Scientist: The target is the YfcL family protein from Pistricoccus aurantiacus, and the binder is a nanobody. Both chains are numbered sequentially from their first residue.
Target sequence: MSHPQRCEPIIRHVKISFQDTGDHDTMTDPLADRAAAIHEALRHMENHADEDQLFALGYLIPQVPLVMEMAEYEPENVEPEDFDALFAEWLEGTFAEDAMSPQDRGQILMLWLEACQLADAA
Starting binder sequence: QVQLVESGGGLVQPGGSLRLSCAASGSRFGRLGMGWYRQAPGKQRELVAHIIIGSYTNYADSVKGRFTISRDNAKNTVYLQMNSLKPEDTAVYYCNELRVGSGTGEPPKEPPGDSWGQGTQVTVSS

Modelled complex:
Amino acid sequence: MSHPQRCEPIIRHVKISFQDTGDHDTMTDPLADRAAAIHEALRHMENHADEDQLFALGYLIPQVPLVMEMAEYEPENVEPEDFDALFAEWLEGTFAEDAMSPQDRGQILMLWLEACQLADAA
Amino acid sequence: QVQLVESGGGLVQPGGSLRLSCAASGSRFGRLGMGWYRQAPGKQRELVAHIIIGSYTNYADSVKGRFTISRDNAKNTVYLQMNSLKPEDTAVYYCNELRVGSGTGEPPKEPPGDSWGQGTQVTVSS
């Protein structure tokens, strides 16, 4: 199988495999796979959310692909859990930039934790 | 399989201090949210402090201002600094991951019964 503090900036390499056996048939990316699972969990939560949660989920959902677009790493050097740490660090920065209230930070973080736990169960 | 090892308990006089440690193994266990729980004889286990990510903390009213939870992600270790201890703090202390309800924003829930470590005894007595 198998973080800014954990994921050193590494330029992501893209392999194009056509007519070539390559090393393995597919490129495995544990960070991208984790991010996709969490993104799906968040969208599922949004479909079942009450109105009080929609703003917090709308805050979280678009940031998942944004964090993945900005992440720099080699897939063989990361584990799925590194995404959770990377995203958490991103959120702390975003909360500070947005001057987010402690109450809103708390709600967002609890929904984030729920999404992570749902993705673990999937 | 995750192993939870609590340590740092002991016998202390009222007003004293103790620092509990919780070492967790496992790549994913409790990475985002961890809590300290306690169970006094004849009582239900209660959450006394939790930490989300690395710095977002919450405390039970009975321990606010006296207890501090912290986390060292590099060591995969969670701490509970307990100051101004009182006899009513006497309990076995446990660490575990936080569990949350589906989509409601409810307070963290207690983990399943088979996930707990042995705990560490804290006794506050003159």
């Amino acid at each position: 199988m198998s973080h800014p503090q954990r994921c050193e900036p590494i330029i992501r390499h893209v392999k194009i495999s056509f007519q070539d056996t390559g090393d393995h048939d597919t490129m495995t990316d544990p960070l991208a796979d984790r991010a996709a699972a969490i993104h799906e969990a968040l969208r599922h939560m949004e479909n079942h959310a009450d109105e009080d949660q929609l703003f917090a989920l709308g805050y979280l959902i678009p940031q998942v692909p944004l964090v993945m677009e900005m992440a720099e790493y080699e897939p063989e050097n990361v584990e799925p859990e590194d995404f959770d740490a990377l995203f958490a660090e991103w959120l702390e920065g975003t909360f500070a930039e947005d001057a987010m209230s402690p109450q809103d930070r708390g709600q967002i973080l609890m929904l984030w934790l729920e999404a992570c736990q749902l993705a673990d169960a999937a | 399989q995750v192993q939870l090892v609590e340590s740092g308990g002991g016998l202390v006089q009222p007003g004293g201090s103790l620092r509990l440690s919780c070492a967790a193994s496992g790549s994913r266990f409790g990475r985002l949210g961890m809590g300290w729980y306690r169970q006094a004889p004849g009582k239900q286990r209660e959450l006394v402090a939790h930490i989300i990510i690395g710095s977002y903390t919450n405390y039970a009213d009975s321990v606010k201002g006296r207890f501090t939870i912290s986390r060292d992600n590099a060591k995969n270790t969670v701490y509970l600094q307990m100051n101004s201890l009182k006899p009513e703090d006497t309990a076995v202390y446990y660490c575990n991951e936080l569990r949350v309800g589906s989509g409601t924003g409810e307070p963290p829930k207690e983990p399943p019964g088979d996930s707990w470590g042995q705990g560490t005894q804290v006794t506050v007595s003159s």
All the structures here are computed, and so are the binding outcomes, which are judged from how good the interface looks in those predicted structures; nothing is measured.

Scientist: The first variant carries three substitutions: Arg31→Thr in CDR1, Gly54→Gln in CDR2 and Arg99→Leu in CDR3. Does it lose affinity for the target?

Colleague: No, it is predicted to gain affinity, by a clear margin, so all three substitutions carry forward as the new baseline. In the starting design, the side chain of Arg31 hydrogen-bonds to the backbone of the target's Glu81. Thr31 rests against the target's Asp84, Ala85 and Trp112 instead. Gln54 touches the target's Glu92 only lightly, as Gly54 does, and Leu99 keeps just a faint contact with the target's Gln117, where Arg99 has a fuller one. The binder's Arg28 also picks up a salt bridge with the target's Asp84. The three changes arrive together, so the gain can't be assigned to any one of them.

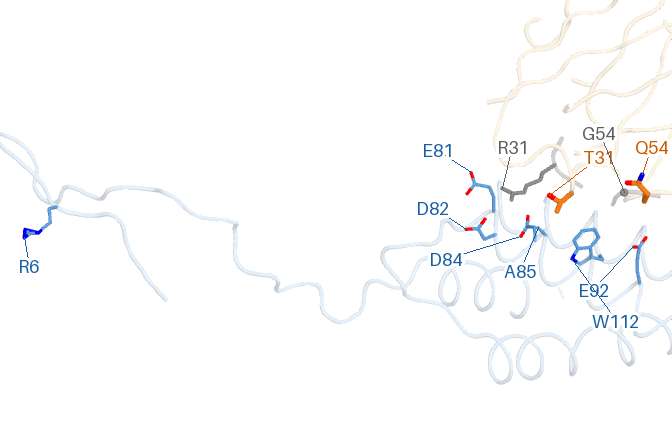
Close-up of Arg31→Thr and Gly54→Gln, with the old side chains in gray, the new ones in orange and target residues including Glu81, Asp84, Ala85, Glu92 and Trp112 in blue. Only one of the repeated predictions is pictured each time, with dashes for its possible hydrogen bonds; only those that persist from model to model count as bonds in the text.

Scientist: My supervisor asked me to check Thr104→Arg, in CDR3. Is that version a better binder than the baseline?

Colleague: No, the two are predicted to be on par, so the baseline keeps Thr104. That threonine hydrogen-bonds to the target's Gln53 and sits against it. Arg104 only grazes Gln53 and the neighboring Asp50. Arginine's positive charge should suit an acidic neighbor, which may offset the lost hydrogen bond.

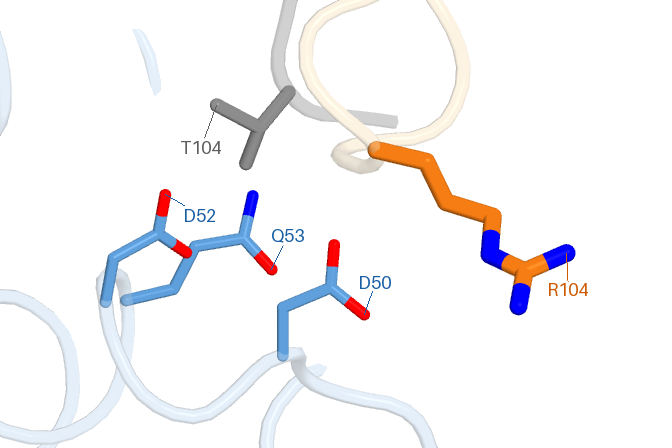
Close-up of Thr104→Arg, with the target's Asp50, Asp52 and Gln53 drawn.

Scientist: Next is a triple variant: Ser27→Asn and Arg28→Asn in CDR1, with Leu98→Gln in CDR3. Should it be considered a downgrade from the baseline?

Colleague: Yes, a downgrade by prediction, and a plain one, so none of the three is kept. Ser27 hydrogen-bonds to the target's Glu81, while Asn27 has no lasting contact. Arg28 forms salt bridges with the target's Asp84 and Asp120, although the target's Arg34 is close by with the same charge. Asn28 still lies against Glu81 but is neutral, so both salt bridges go. Gln98 loses a backbone hydrogen bond to the target's Gln117. Lost charge pairing is a likely part of the cost, but the shares can't be separated.

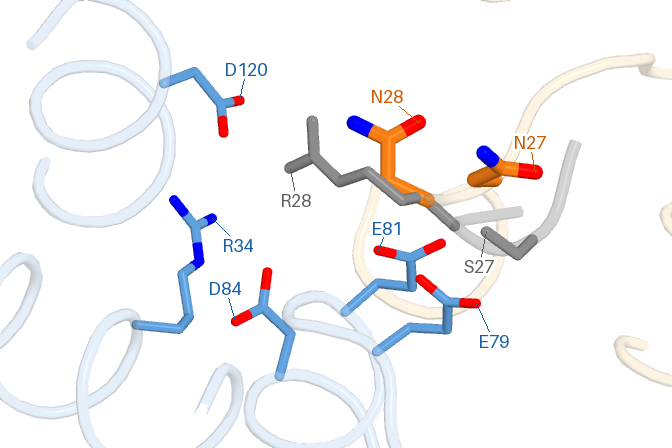
Close-up of Arg28→Asn and Ser27→Asn, with the target's Arg34, Glu79, Glu81, Asp84 and Asp120 drawn.

Scientist: Does Gly103→Asn, in CDR3, impair binding of this binder to the target?

Colleague: No, binding is predicted to stay intact, and with no gain to carry forward the baseline keeps Gly103. The glycine makes only a slight contact with the target's Glu114, and Asn103 makes no steady one. Elsewhere, the binder's Ile53 loses its contact with the target's Trp112. A side chain that reaches nothing has little to add, which probably explains the flat result.

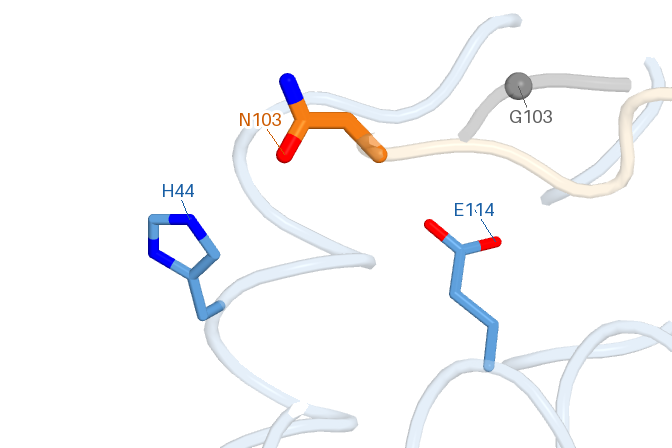
Close-up of Gly103→Asn, with the old binder laid onto the new pose and the target's His44 and Glu114 drawn.

Scientist: How would binding shift if the binder took on Thr31→Arg, putting the original CDR1 residue back?

Colleague: It would probably not shift, so Thr31 stays in the baseline. Arg31 keeps the contact with the target's Asp84 and gains a salt bridge with Asp120, but it gives up Ala85 and Trp112 and comes near the target's Arg34, a like charge. The binder's Arg28 also loses its salt bridge with Asp84. The attractions and losses may roughly cancel. This also suggests that Arg31→Thr alone does not account for the first variant's predicted gain.

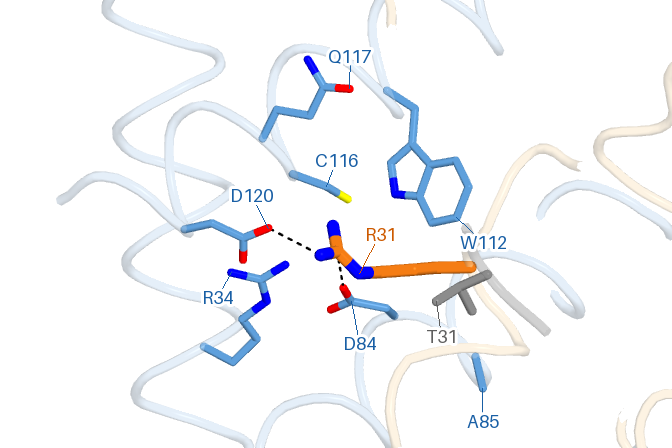
Close-up of Thr31→Arg, with target residues including Arg34, Asp84, Ala85, Trp112 and Asp120 drawn.

Scientist: Does the Thr104→Ser variant lose affinity for the target?

Colleague: No, affinity is predicted to hold steady, and Thr104 remains. Ser104 still sits against the target's Gln53, but its hydrogen bond goes to Asp52 rather than to Gln53. Both residues are small and carry a hydroxyl, so a near-equal result is unsurprising. Together with the arginine result, it makes position 104 look tolerant.

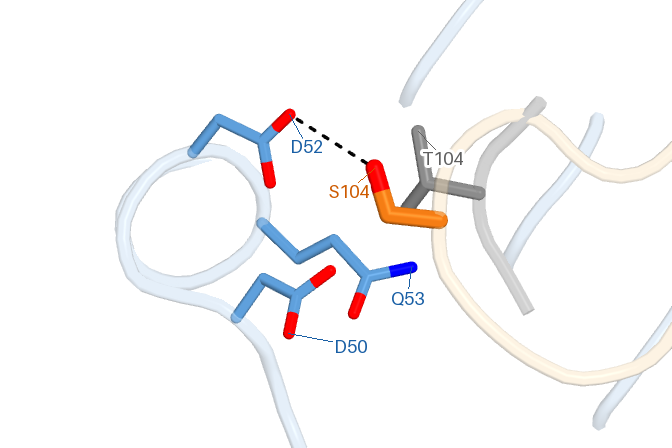
Close-up of Thr104→Ser, with the target's Asp50, Asp52 and Gln53 drawn.

Scientist: Is the Val100→Pro version, changed in CDR3, a better binder than the baseline?

Colleague: Yes, it is predicted to be the better binder, by a clear margin, and Pro100 joins the baseline. Both residues lie against the target's Met110, Leu113 and Glu114. Val100 adds a backbone hydrogen bond to Gln117, whereas Pro100 gives that up and touches Gln117 with its side chain. In CDR2, Ile53 gains contacts with the target's Ala88 and Phe95, and Ser55 gains a backbone hydrogen bond to Glu92. Proline stays nonpolar, as this patch seems to want, but the direct contacts alone don't explain the size of the gain.

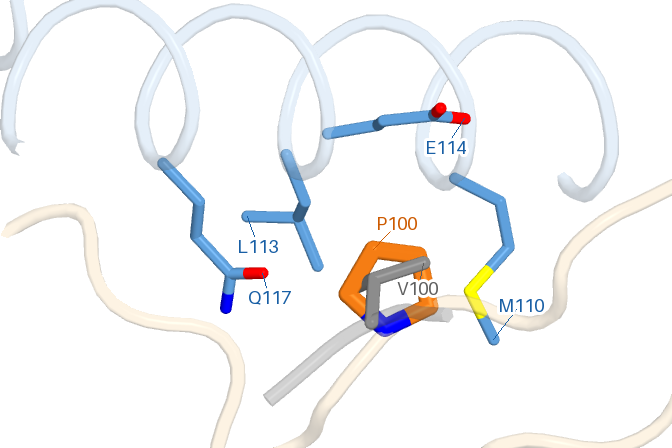
Close-up of Val100→Pro, with the target's Met110, Leu113, Glu114 and Gln117 drawn.

Scientist: Should Ile53→Tyr, in CDR2, be considered a downgrade from the baseline?

Colleague: Yes, a severe one by prediction, so Ile53 stays. The isoleucine nestles among the target's Ala88, Glu92, Phe95 and Leu109. Tyr53 keeps only Ala88 and Glu92. The backbone hydrogen bonds from the binder's Gln54 and Ser55 to Glu92 disappear as well. The larger, more polar tyrosine is probably a poor match for a spot that holds a compact, greasy side chain.

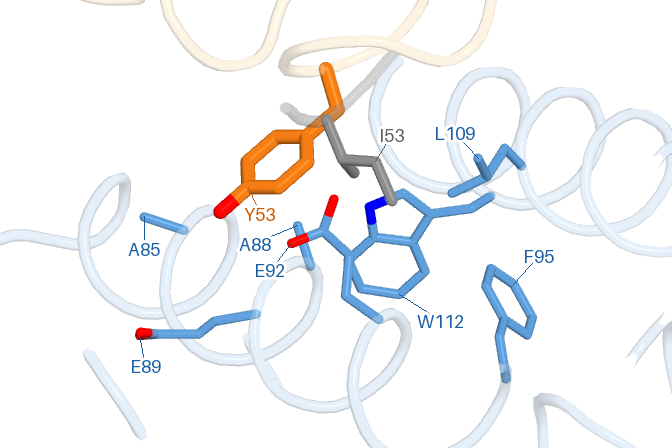
Close-up of Ile53→Tyr, with target residues including Ala88, Glu92, Phe95, Leu109 and Trp112 drawn.

Scientist: Does the pair Gly33→Ala in CDR1 and Pro108→Glu in CDR3 impair binding?

Colleague: No, the pair is predicted to improve binding clearly, and both substitutions enter the baseline. Ala33 brushes the target's Leu113 just as lightly as Gly33 does. Pro108 contacts the target's Met110, and Glu108 makes no steady contact, but the binder's Pro107 takes over at Met110. Ile53 gains contact with Trp112, and Thr104 gains a backbone hydrogen bond to Gln53. The contacts don't show which substitution matters more.

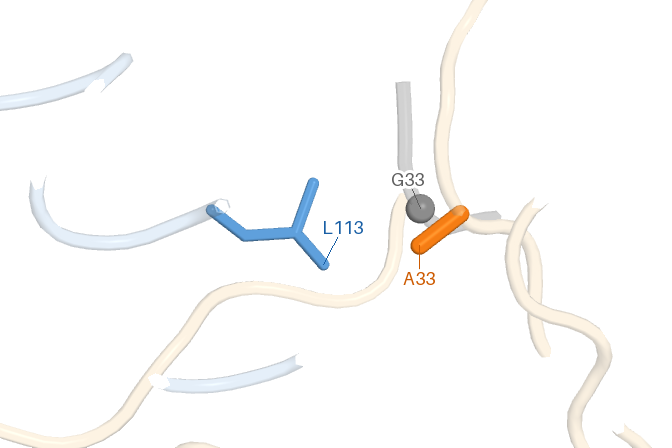
Close-up of Gly33→Ala, with the target's Leu113 drawn.

Scientist: How would binding shift if the binder took on Leu98→Glu and Leu99→Ser together, both in CDR3?

Colleague: It would likely weaken a great deal, so both leucines stay. Leu98 sits against the target's Met110, while Glu98 finds no lasting partner. Leu99 only grazes Met110 and Gln117, and Ser99 keeps just the touch on Gln117. Putting a negative charge where a greasy residue meets methionine is a likely problem, though the pair can't be split into separate costs.

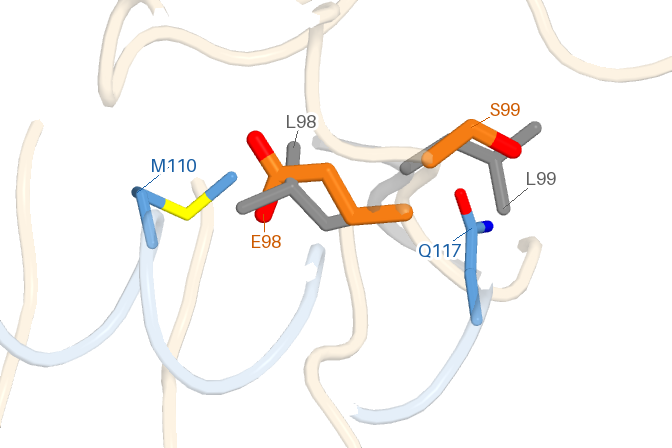
Close-up of Leu99→Ser and Leu98→Glu, with the target's Met110 and Gln117 drawn.

Scientist: Does the Ser55→Lys variant, changed in CDR2, lose affinity for the target?

Colleague: Yes, a large loss is predicted, and Ser55 is retained. Ser55 hydrogen-bonds to the target's Glu92 through both its backbone and its side chain. Lys55 replaces those bonds with a salt bridge to the same glutamate. The backbone hydrogen bond from Gln54 to Glu92 also goes, as does Tyr56's contact with the target's Gly106. Lysine's greater bulk may disturb this close-fitting loop, so a matched charge is not enough here.

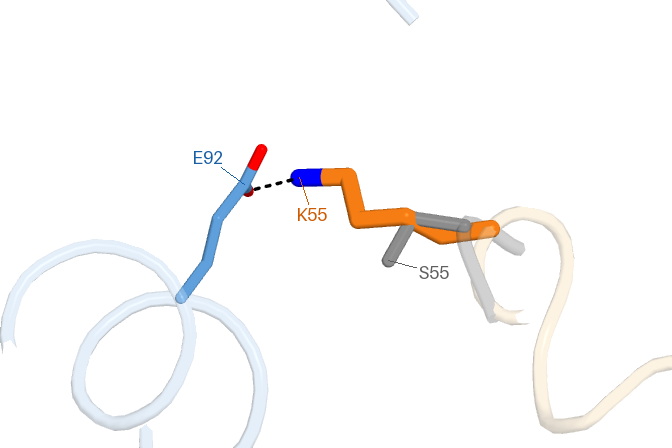
Close-up of Ser55→Lys, with the old binder laid onto the new pose and the target's Glu92 drawn.

Scientist: Is the Pro100→Val version, which restores the original residue in CDR3, a better binder than the baseline?

Colleague: No, it is predicted to be plainly poorer, so Pro100 stays. Val100 regains its backbone hydrogen bond to the target's Gln117 and still meets Met110, Leu113 and Glu114. Over in CDR2, though, Gln54's backbone hydrogen bond and one of Ser55's hydrogen bonds to Glu92 are lost. Proline is thus favored over valine in both directions of the swap, even though the contacts at position 100 look similar.

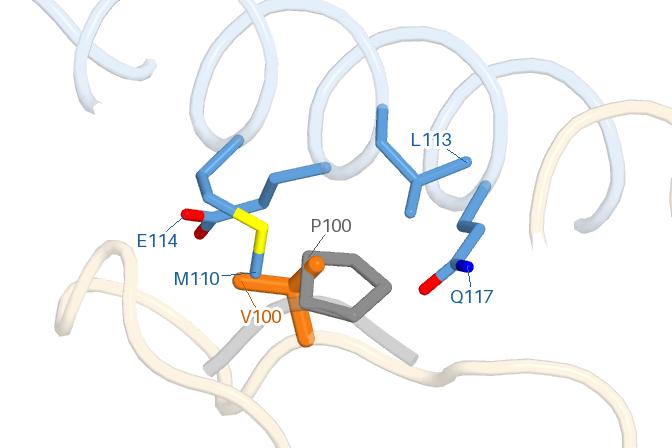
Close-up of Pro100→Val, with the target's Met110, Leu113, Glu114 and Gln117 drawn.

Scientist: Should the double variant Tyr56→Phe in CDR2 and Pro100→Arg in CDR3 be considered a downgrade?

Colleague: Yes, a steep one by prediction, and neither substitution is kept. Phe56 holds on to Tyr56's contacts with the target's Arg105, Gly106 and Leu109 and adds Pro102. Arg100 gains a salt bridge with Glu114 but leaves Met110 and Leu113 for Leu111, and the whole binder shifts on the target. A charged side chain probably suits that greasy patch badly, but the cost of Tyr56→Phe remains unknown.

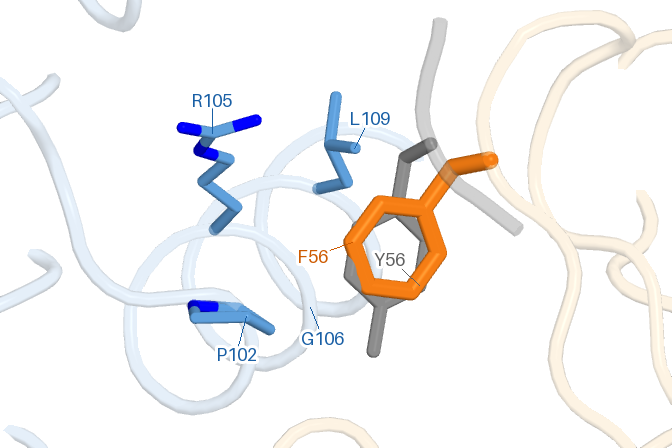
Close-up of Tyr56→Phe, with the target's Pro102, Arg105, Gly106 and Leu109 drawn.

Scientist: Does Leu99→Ile, in CDR3, impair binding?

Colleague: No, binding is predicted to be left intact, and the baseline keeps Leu99. Ile99 grazes the target's Gln117 and loses the faint touch on Met110. The two side chains are alike in size and greasiness, and neither is deeply engaged, so little change is to be expected.

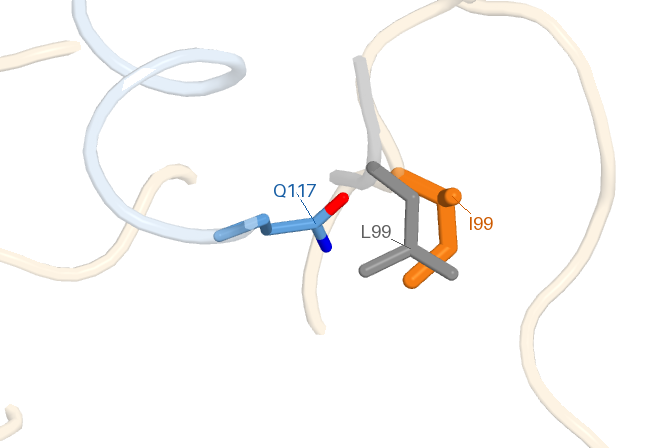
Close-up of Leu99→Ile, with the target's Gln117 drawn.

Scientist: How would binding shift with Leu98→Val and Pro100→Val together in CDR3?

Colleague: It would likely weaken sharply, so neither is adopted. Val98 gains a backbone hydrogen bond to the target's Gln117 but loses Leu98's contact with Met110. Val100 behaves as it does alone. Since Pro100→Val by itself is predicted to cost less than this pair, the shorter side chain at 98 probably adds a penalty of its own.

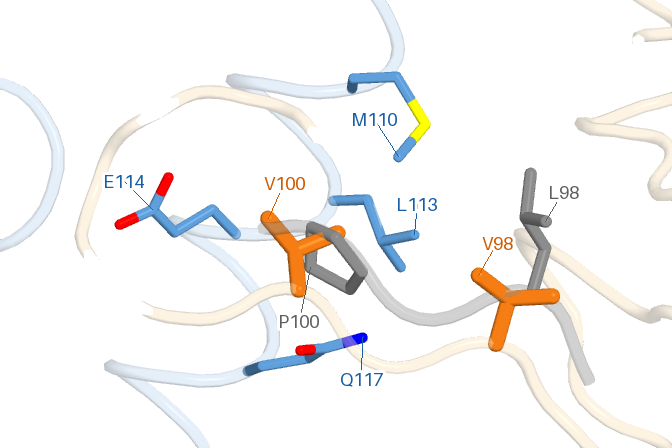
Close-up of Pro100→Val and Leu98→Val, with the target's Met110, Leu113, Glu114 and Gln117 drawn.

Scientist: Does the triple variant Arg28→Tyr in CDR1, with Ser55→Lys and Tyr56→Trp in CDR2, lose affinity?

Colleague: Yes, heavily, according to the prediction, and all three are dropped. Tyr28 stays against the target's Glu81 but can't keep Arg28's salt bridge. Lys55 again trades hydrogen bonds to Glu92 for a salt bridge. Trp56 leaves Arg105 and Gly106 for Ala88, Glu92 and Phe95, while Ile53 loses Glu92 and Leu109. The bulky tryptophan may be crowding Ile53. Ser55→Lys is already costly alone, so the other two can't be judged separately.

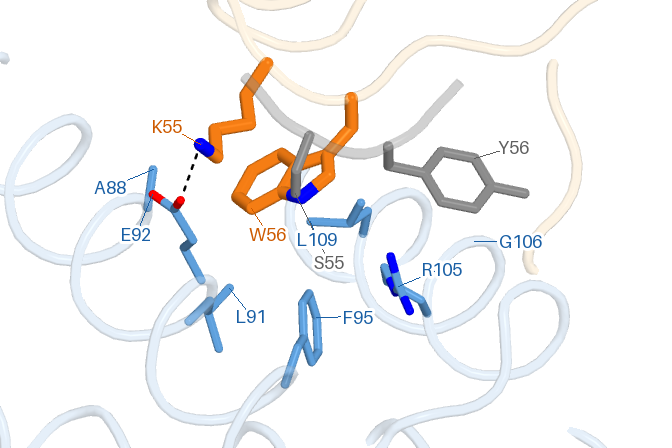
Close-up of Tyr56→Trp and Ser55→Lys, with target residues including Ala88, Glu92, Phe95, Arg105 and Leu109 drawn.

Scientist: Is the Ala33→Glu version, changed in CDR1, a better binder than the baseline?

Colleague: No, it is predicted to be far poorer, and Ala33 stays. Ala33 lightly touches the target's Leu113. With Glu33, the modelling settles on no dependable placement of the binder, so there are no new contacts to interpret. A charged, larger side chain facing a leucine is a plausible cause.

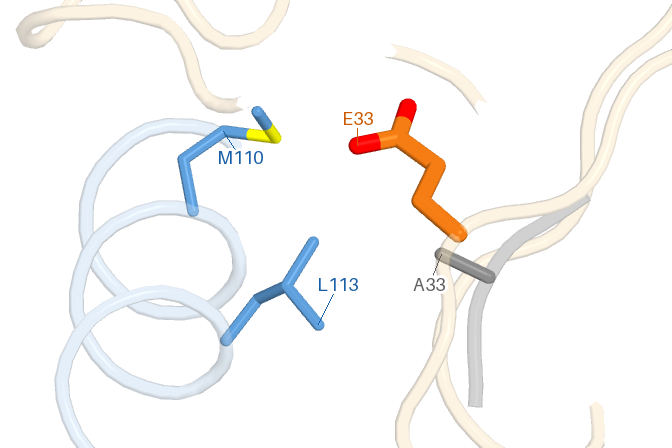
Close-up of Ala33→Glu, with the target's Met110 and Leu113 drawn.

Scientist: That was the last variant. Which design stands as the best?

Colleague: The baseline with Arg31→Thr, Gly33→Ala, Gly54→Gln, Arg99→Leu, Val100→Pro and Pro108→Glu. It is predicted to bind far better than the starting design.
Final binder sequence: QVQLVESGGGLVQPGGSLRLSCAASGSRFGTLAMGWYRQAPGKQRELVAHIIIQSYTNYADSVKGRFTISRDNAKNTVYLQMNSLKPEDTAVYYCNELLPGSGTGEPEKEPPGDSWGQGTQVTVSS

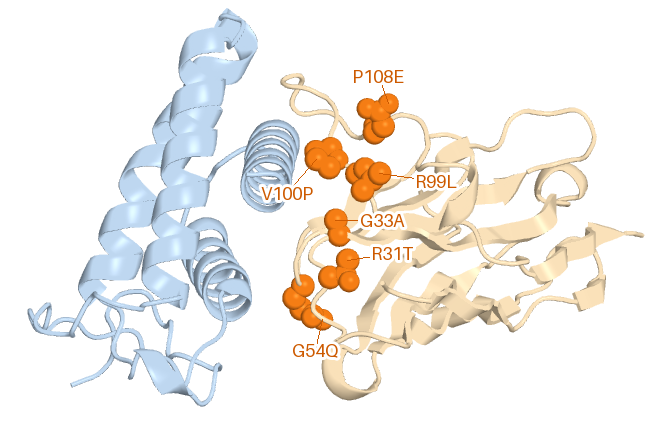
The whole final complex, with the target in pale blue, the binder in pale orange and the side chains that differ from the start as orange spheres.

Scientist: What does this target want from a binder?

Colleague: The predictions favor greasy side chains over the target's Ala88, Leu109, Met110, Trp112 and Leu113, with polar partners for the acidic residues around them. Position 53 wants a compact greasy residue such as isoleucine, not tyrosine. Position 100 favors proline over valine, and arginine there came with a steep loss, though alongside another change. Leucine looks best at 98, where every replacement tried did worse, always in company. Position 33 should stay small and uncharged.

At 55, serine's hydrogen bonds to Glu92 are favored over lysine's salt bridge. Arg28 probably helps by pairing with the target's acids, but it was never changed alone, and neither was Tyr56. Positions 31, 103 and 104 tolerate the single changes tried, and 99 accepts leucine or isoleucine. Above all, avoid placing charge against the greasy patch, and don't count on a new salt bridge to repay a lost fit.